Substitutions in a nanobody against a pRiA4b Orf3-like protein

The target, a plasmid pRiA4b Orf3-like domain-containing protein from Thermodesulfobacteriota: MAQVIKGVFPETKKTETKKDEKAVPSYVLRVSIAFSDPLIWRRIQVPGESTLAQLHDVIQQSMGWSDSHVHQFLVGKISYEPTMKSTVIRESKRFDEHKYKLFMLEEGMQFMFTYLYGAGEGWEHEITLEEVVLPARELKHPLIIAGERACPPETVGDIHEYQALLAASENPDSTTGNRLQDLAGHPDFDPALFDLEASQKRVSVLR

The starting binder, a nanobody of 113 residues: QVQLQESGGGLVQAGGSLRLSCAASGNTYFQYSMGWYRQAPGKEREFVAAIFVTNKKYYADSVKGRFTISRDNAKNTVYLQMNSLKPEDTAVYYCASGSGRYWGQGTQVTVSS

The predicted pose of the binder on its target:
Amino acid sequence: MAQVIKGVFPETKKTETKKDEKAVPSYVLRVSIAFSDPLIWRRIQVPGESTLAQLHDVIQQSMGWSDSHVHQFLVGKISYEPTMKSTVIRESKRFDEHKYKLFMLEEGMQFMFTYLYGAGEGWEHEITLEEVVLPARELKHPLIIAGERACPPETVGDIHEYQALLAASENPDSTTGNRLQDLAGHPDFDPALFDLEASQKRVSVLR
Amino acid sequence: QVQLQESGGGLVQAGGSLRLSCAASGNTYFQYSMGWYRQAPGKEREFVAAIFVTNKKYYADSVKGRFTISRDNAKNTVYLQMNSLKPEDTAVYYCASGSGRYWGQGTQVTVSS
């Protein structure tokens, strides 16, 4: 393999309503759990003045998770972390996620970037920048625009274990019946359900 | 735009081996999870193998023990080593990002009996 075909990064939609050259935009991001099938995803709109620490909070609330595990962001080859104790990717240059706002990272966000969350093997999220929204419309808090499916219970080890549990729950002969509901901590857990209104309420109280 | 290009497909006898490559282009700082998928004529595309940013690896049951996924981050390339090939492995093989946002054009693998 002597040659790599050069490509064009998928175009990020840019709103043509830009009216204030000094104002910081907001960003529409798609957050997907890698290799989920059917895909588990959220589309969120976040102020450009938000730090990566604040983005972490938005992702946690949009998923309905409890922020009970380590996390980090990988933007290019740079890791952004809340603490010095992240061990998931050690070769990356590491920075404090509280000191970096999204507008400072816009160029890096034009490419796909990663949010890692969980103990051990954890949950990899693929984040893509879909739209830059110019500040003619003031954004007072993050918005949940859309999403699909419930997030896996945090106590499941990784996406492949979750996919196996999901397949088993669909098998009428399975003896593992309520395993997903037990791990989720309530009998009404429905893997196909995304409650946008509840997610927005959790996100709206941030900041 | 990240562009994915598969190579290494071809015709091979049952029991043989092939190594597929998926090269990513477009930027030097892009690290991501990658998967291999395949689609036989008249069938739905199916998952084959995945490698995460953390180097964790997963395989479909139909290929476990025969196929191995690996990655060279310096070359932005993901590999699929396919051993003990069977006629039912005949398909177009695609690489894709973990969310399915980026897909290659595919490479044909044909396993003759």

The site mixes hydrophobic and acidic side chains. The target's loop residue Phe35 meets binder Ser33, Ala50 and Phe52, while its strand residues Glu124 and Glu126 accept hydrogen bonds from the binder's three CDR loops. Target Phe111 and Met112 lie against CDR1. Numbering is sequential along each chain and follows no antibody scheme.

All structures and binding effects are computed from models, not measured. Each trial alters the template, meaning the best design so far, and its substitutions carry forward only if they improve on it.

Imagine a binder that differs from the template only by Gly98→Asn in CDR3. How would its affinity compare? It is predicted to be far lower. The glycine's backbone hydrogen-bonds to target Glu126 and to the backbone of target Phe35, whereas the variant has no reliable placement. Such a close approach probably leaves little room for a side chain.

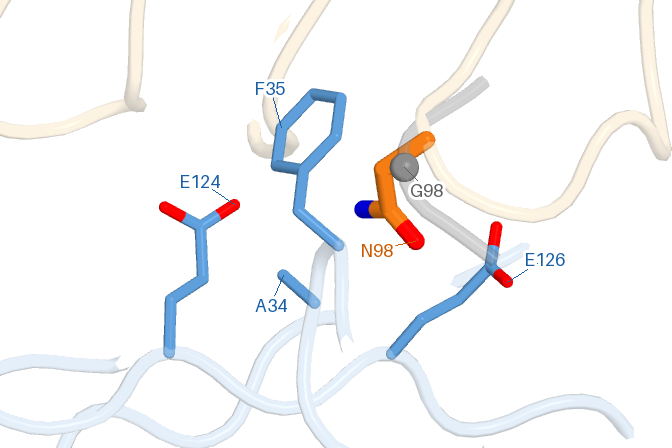
Gly98→Asn, with the old residue in gray, the new in orange, and target Ala34, Phe35, Glu124 and Glu126 in blue. The close-ups each come from a single predicted structure, whose polar contacts are dashed; a bond that most other predictions lack is treated as absent in the text.

Is it fair to say that Val53→Tyr in CDR2 outperforms the template? No, it is predicted to bind far more weakly. The valine rests against target Leu74, Ile89 and Glu124, and its backbone hydrogen-bonds to that glutamate. With tyrosine, no convincing complex emerges, perhaps because the ring is too large for this spot.

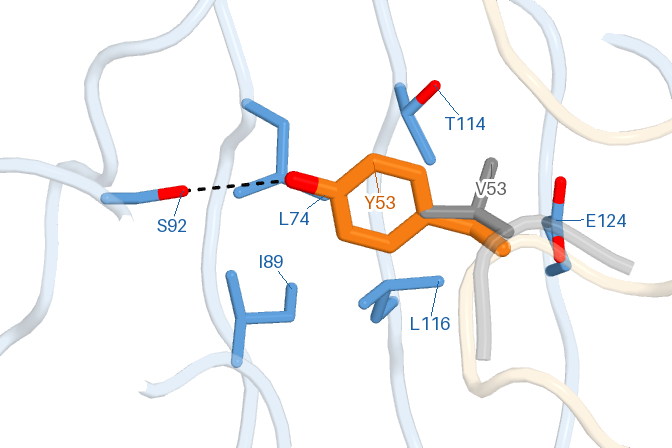
Val53→Tyr near target Leu74, Ile89, Leu116 and Glu124.

Would Ile51→Tyr + Ser99→Lys outcompete the template for the target? No, it is expected to lose heavily. Binder Ile51 only grazes target Phe35, but Ser99 hydrogen-bonds to target Glu126 through both backbone and side chain. Although lysine might seem suited to an acidic neighbor, the variant cannot be placed with confidence, and either substitution could be responsible.

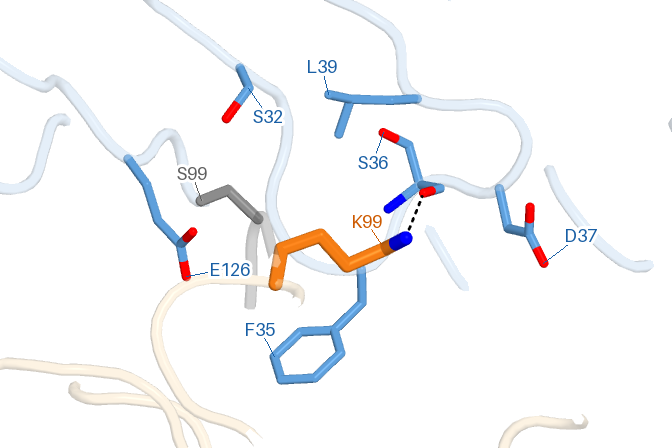
Ser99→Lys near target Phe35, Asp37, Leu39 and Glu126.

Suppose the only change is Gly98→Arg. How would affinity compare? The prediction is far lower. Arginine could in principle pair with target Glu126, yet no dependable binding arrangement replaces the glycine's backbone bonds. Complementary charge apparently cannot make up for added bulk here.

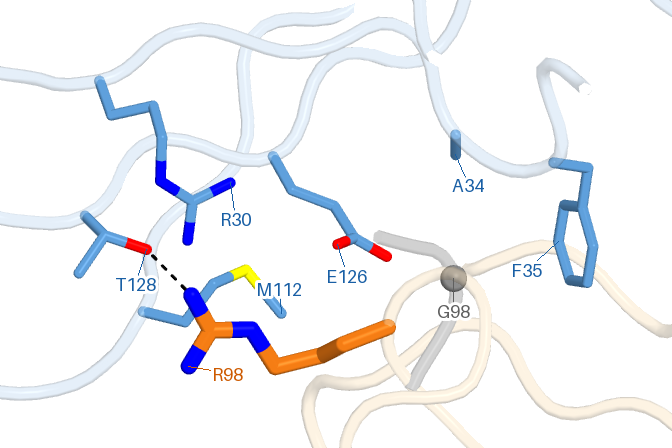
Gly98→Arg near target Arg30, Phe35, Met112 and Glu126.

Does Tyr32→Val + Gly98→Val outperform the template? No, its predicted binding is much worse. The pair removes the CDR1 ring that leans on target Met112 and puts a branched side chain where the binder's backbone meets target Phe35. Its position on the target is uncertain. Losing the glycine may be enough to explain this, though the two effects are not separated.

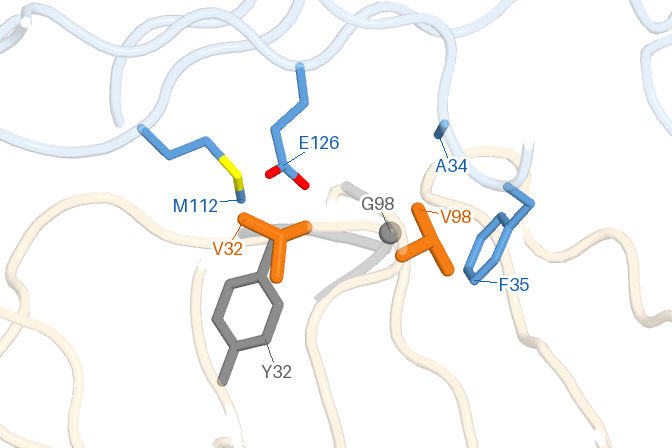
Tyr32→Val + Gly98→Val, laid onto the template's pose, near target Phe35, Met112 and Glu126.

Would Gln31→Asp + Val53→Asn outcompete the template? No, it is predicted to lose. The binder shifts, Asp31 forms a salt bridge with target Lys77, which the glutamine hardly reached, and binder Tyr29 meets target Phe111. Binder Asn53 hydrogen-bonds to target Glu124 but gives up the valine's packing against target Leu74 and Ile89. That hydrophobic loss may outweigh the gains.

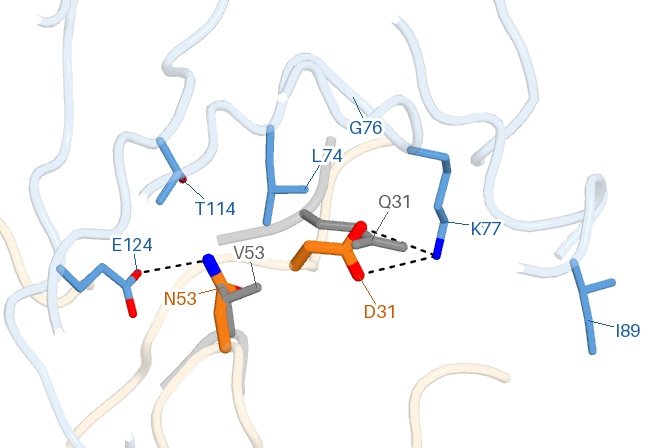
Gln31→Asp + Val53→Asn near target Leu74, Lys77, Ile89 and Glu124.

Picture the template with Ser99→His alone. How would its affinity compare? It is computed to be far lower. Serine fits closely against target Glu126, while the histidine variant finds no well-defined pose. A ring probably cannot reproduce the small hydroxyl's hydrogen-bond geometry.

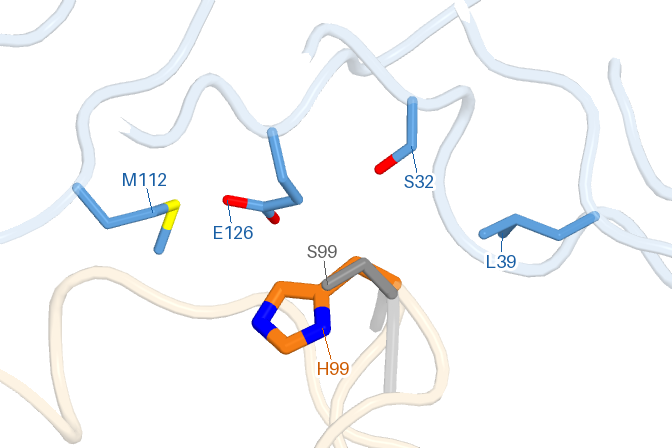
Ser99→His near target Ser32, Leu39, Met112 and Glu126.

Is it true that Ala50→Leu + Gly98→Trp outperforms the template? No, it is predicted to fall far short. Both original residues contact target Phe35, and enlarging them leaves no trustworthy model of the complex. Crowding around that phenylalanine is a reasonable inference, with each substitution's share unknown.

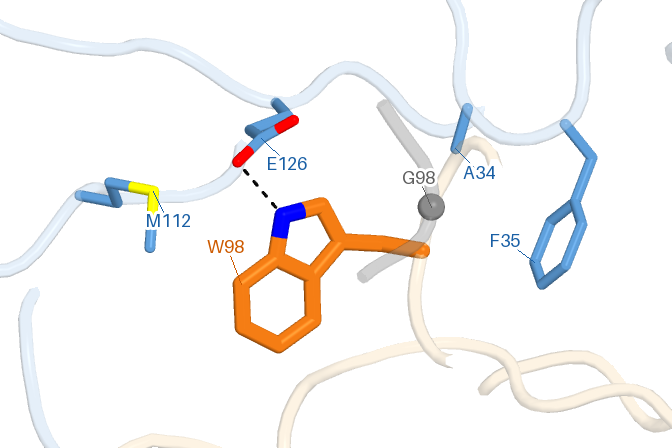
Gly98→Trp near target Ala34, Phe35, Met112 and Glu126.

Would Ser33→Ala in CDR1 outcompete the template? Yes, it is predicted to, and it becomes the new template. Alanine still touches target Phe35 but loses the serine's hydrogen bond to target Glu124, which gains one from the backbone of binder Thr54. A methyl group may suit the aromatic neighbor better, especially when the glutamate can find another partner.

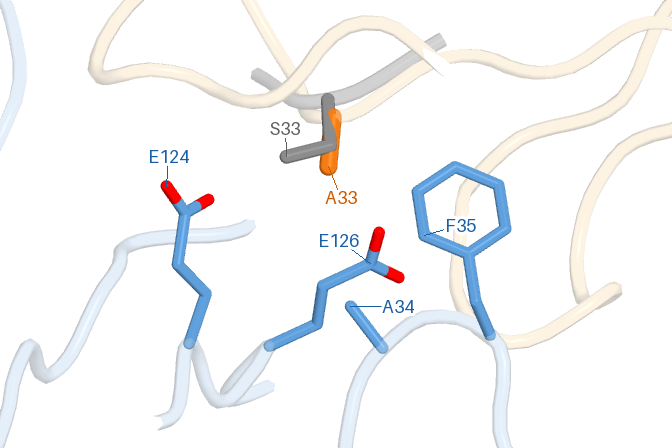
Ser33→Ala near target Ala34, Phe35, Glu124 and Glu126.

Imagine adding Val53→Glu + Tyr102→Asn to this template. How would affinity compare? It is predicted to drop sharply, and the variant has no clear docking position. In the template, Val53 contacts target Ile89 and Glu124, and Tyr102 lies on target Met112. Placing an acid beside that glutamate could be costly, as could removing the ring from the methionine.

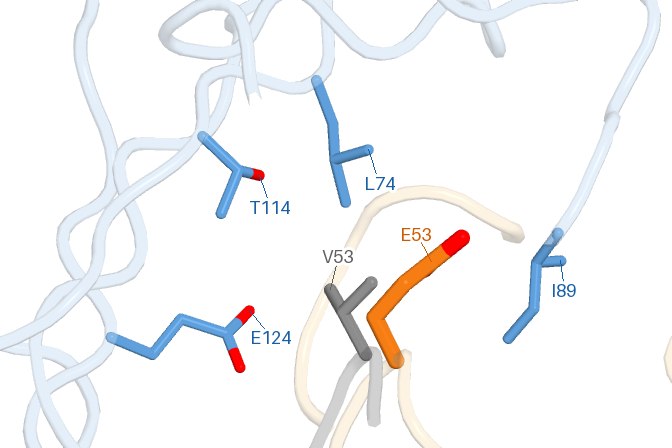
Val53→Glu near target Leu74, Ile89, Thr114 and Glu124.

Is it fair to say that Phe52→Tyr in CDR2 outperforms the template? Yes, its predicted binding is better, and the substitution joins Ala33 in the template. The ring stays against target Phe35 and Glu124 and trades contact with target Ile159 for packing and a hydrogen bond with target His160, which binder Phe47 now also touches. These gains seem to offset the loss of hydrogen bonds from binder Thr54 to target Glu124 and from binder Tyr58 to target Asp158.

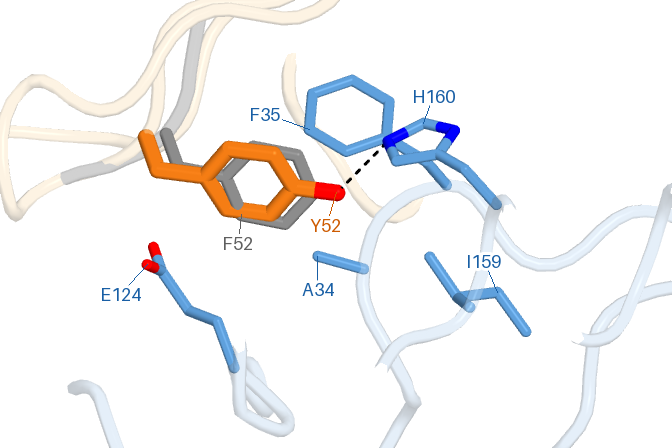
Phe52→Tyr near target Phe35, Glu124, Ile159 and His160.

Would Asn27→Asp in CDR1 outcompete the template? Probably not, as the two are predicted to be evenly matched. The asparagine lies against target Phe111, while the aspartate makes no lasting contact. That interaction appears to contribute little, and the template stands.

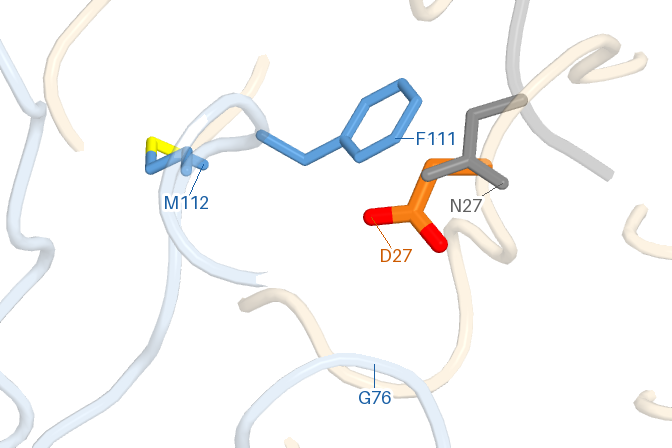
Asn27→Asp near target Gly76, Phe111 and Met112.

Consider a version carrying Gln31→Ile + Ser99→Asp. How would its affinity compare? It is modelled as lower. Binder Ile31 reaches target Val4, where glutamine had no consistent partner. Binder Asp99 keeps the backbone bond to target Glu126 but replaces the hydroxyl's bond with a like charge. The binder moves, losing its Asn27 contact with target Phe111 and its Gly98 bond to target Glu126. Repulsion is a likely cause, though not an isolated one.

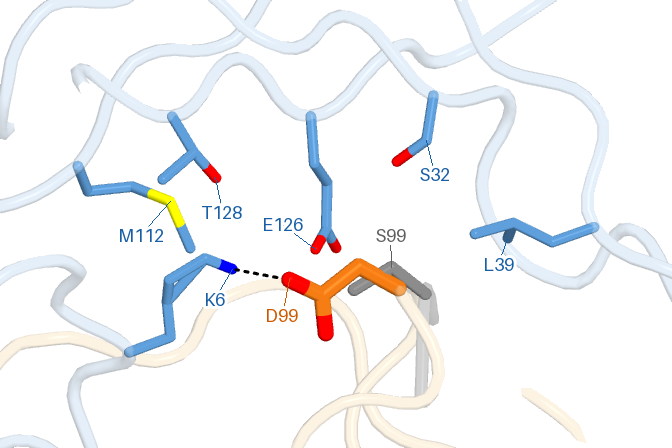
Ser99→Asp near target Ser32, Leu39, Glu126 and Thr128.

Does Tyr32→Ser + Tyr52→Met outperform the template? No, predicted binding is on par, so neither is kept. Binder Ser32 still touches target Met112, and Met52 still covers target Phe35 and Glu124. Target His160 loses its contacts with binder positions 47 and 52, but in the shifted pose binder Val2 meets target Phe111 and Met112, and binder Tyr58 regains its bond to target Asp158. The gains and losses may cancel.

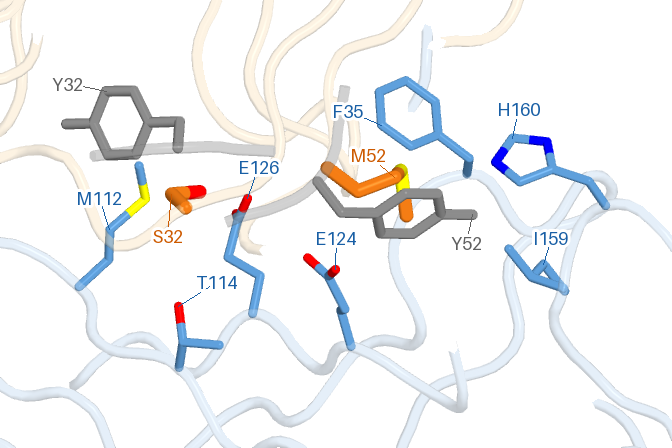
Tyr32→Ser + Tyr52→Met near target Phe35, Met112, Glu124 and His160.

Would Tyr29→Phe in CDR1 outcompete the template? Probably not, since their computed binding is about equal, and the tyrosine stays. It only brushes target Gly76 and Lys77, and phenylalanine holds no stable contact. Although the pose shifts, the hydroxyl seems to matter little.

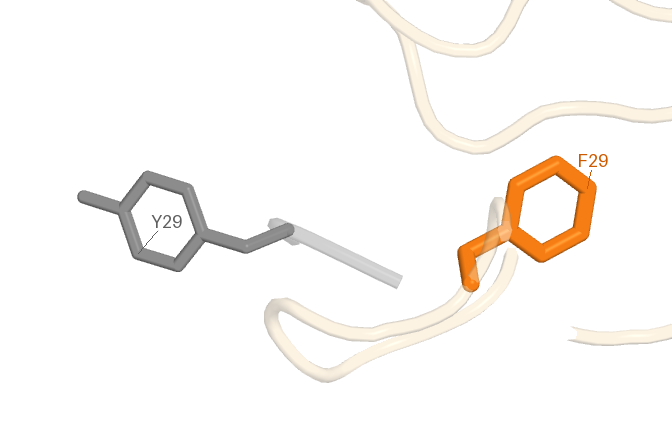
Tyr29→Phe, with the old binder laid onto the new pose and no target residue close enough to draw.

Imagine the template with Asn55→Gly + Gly100→Tyr. How would its affinity compare? It is predicted to be higher, and both substitutions are kept. Position 55 in CDR2 has no persistent target contact before or after. In CDR3, where Gly100 also had none, tyrosine packs against target Phe35 and Leu39 and hydrogen-bonds to the backbone of target Ser36. These contacts offer a plausible explanation, but the new glycine could also help by easing the shape of its loop.

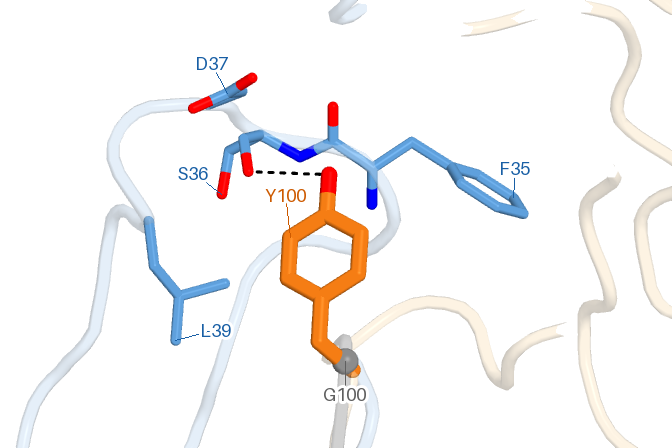
Gly100→Tyr near target Phe35, Ser36, Asp37 and Leu39.

The best design overall carries Ser33→Ala + Phe52→Tyr + Asn55→Gly + Gly100→Tyr. Its interface is confidently modelled, and it is predicted to bind far better than the start.

Its sequence: QVQLQESGGGLVQAGGSLRLSCAASGNTYFQYAMGWYRQAPGKEREFVAAIYVTGKKYYADSVKGRFTISRDNAKNTVYLQMNSLKPEDTAVYYCASGSYRYWGQGTQVTVSS

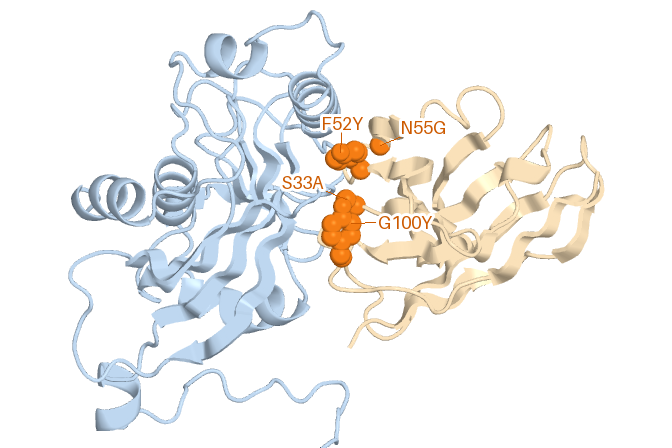
The final complex, with the target pale blue, the binder pale orange and the side chains that differ from the start as orange spheres.

Against this target, the predictions favor surrounding its Phe35 with small nonpolar residues at binder positions 33 and 50 and larger packing side chains at 52 and 100. Tyrosine at 52 also bonds to target His160, although methionine holds level when paired with Ser32. Tyrosine at 100 is supported only together with Gly55.

The target's Glu124 and Glu126 appear best served by backbone and hydroxyl hydrogen bonds, with glycine at binder position 98, serine at 99 and a compact hydrophobic valine at 53. The modest changes tried at binder positions 27 and 29 make little difference. The predictions argue against adding a side chain at 98, bulk or charge at 99, or a large, polar or acidic residue at 53, though some of that evidence comes from paired substitutions.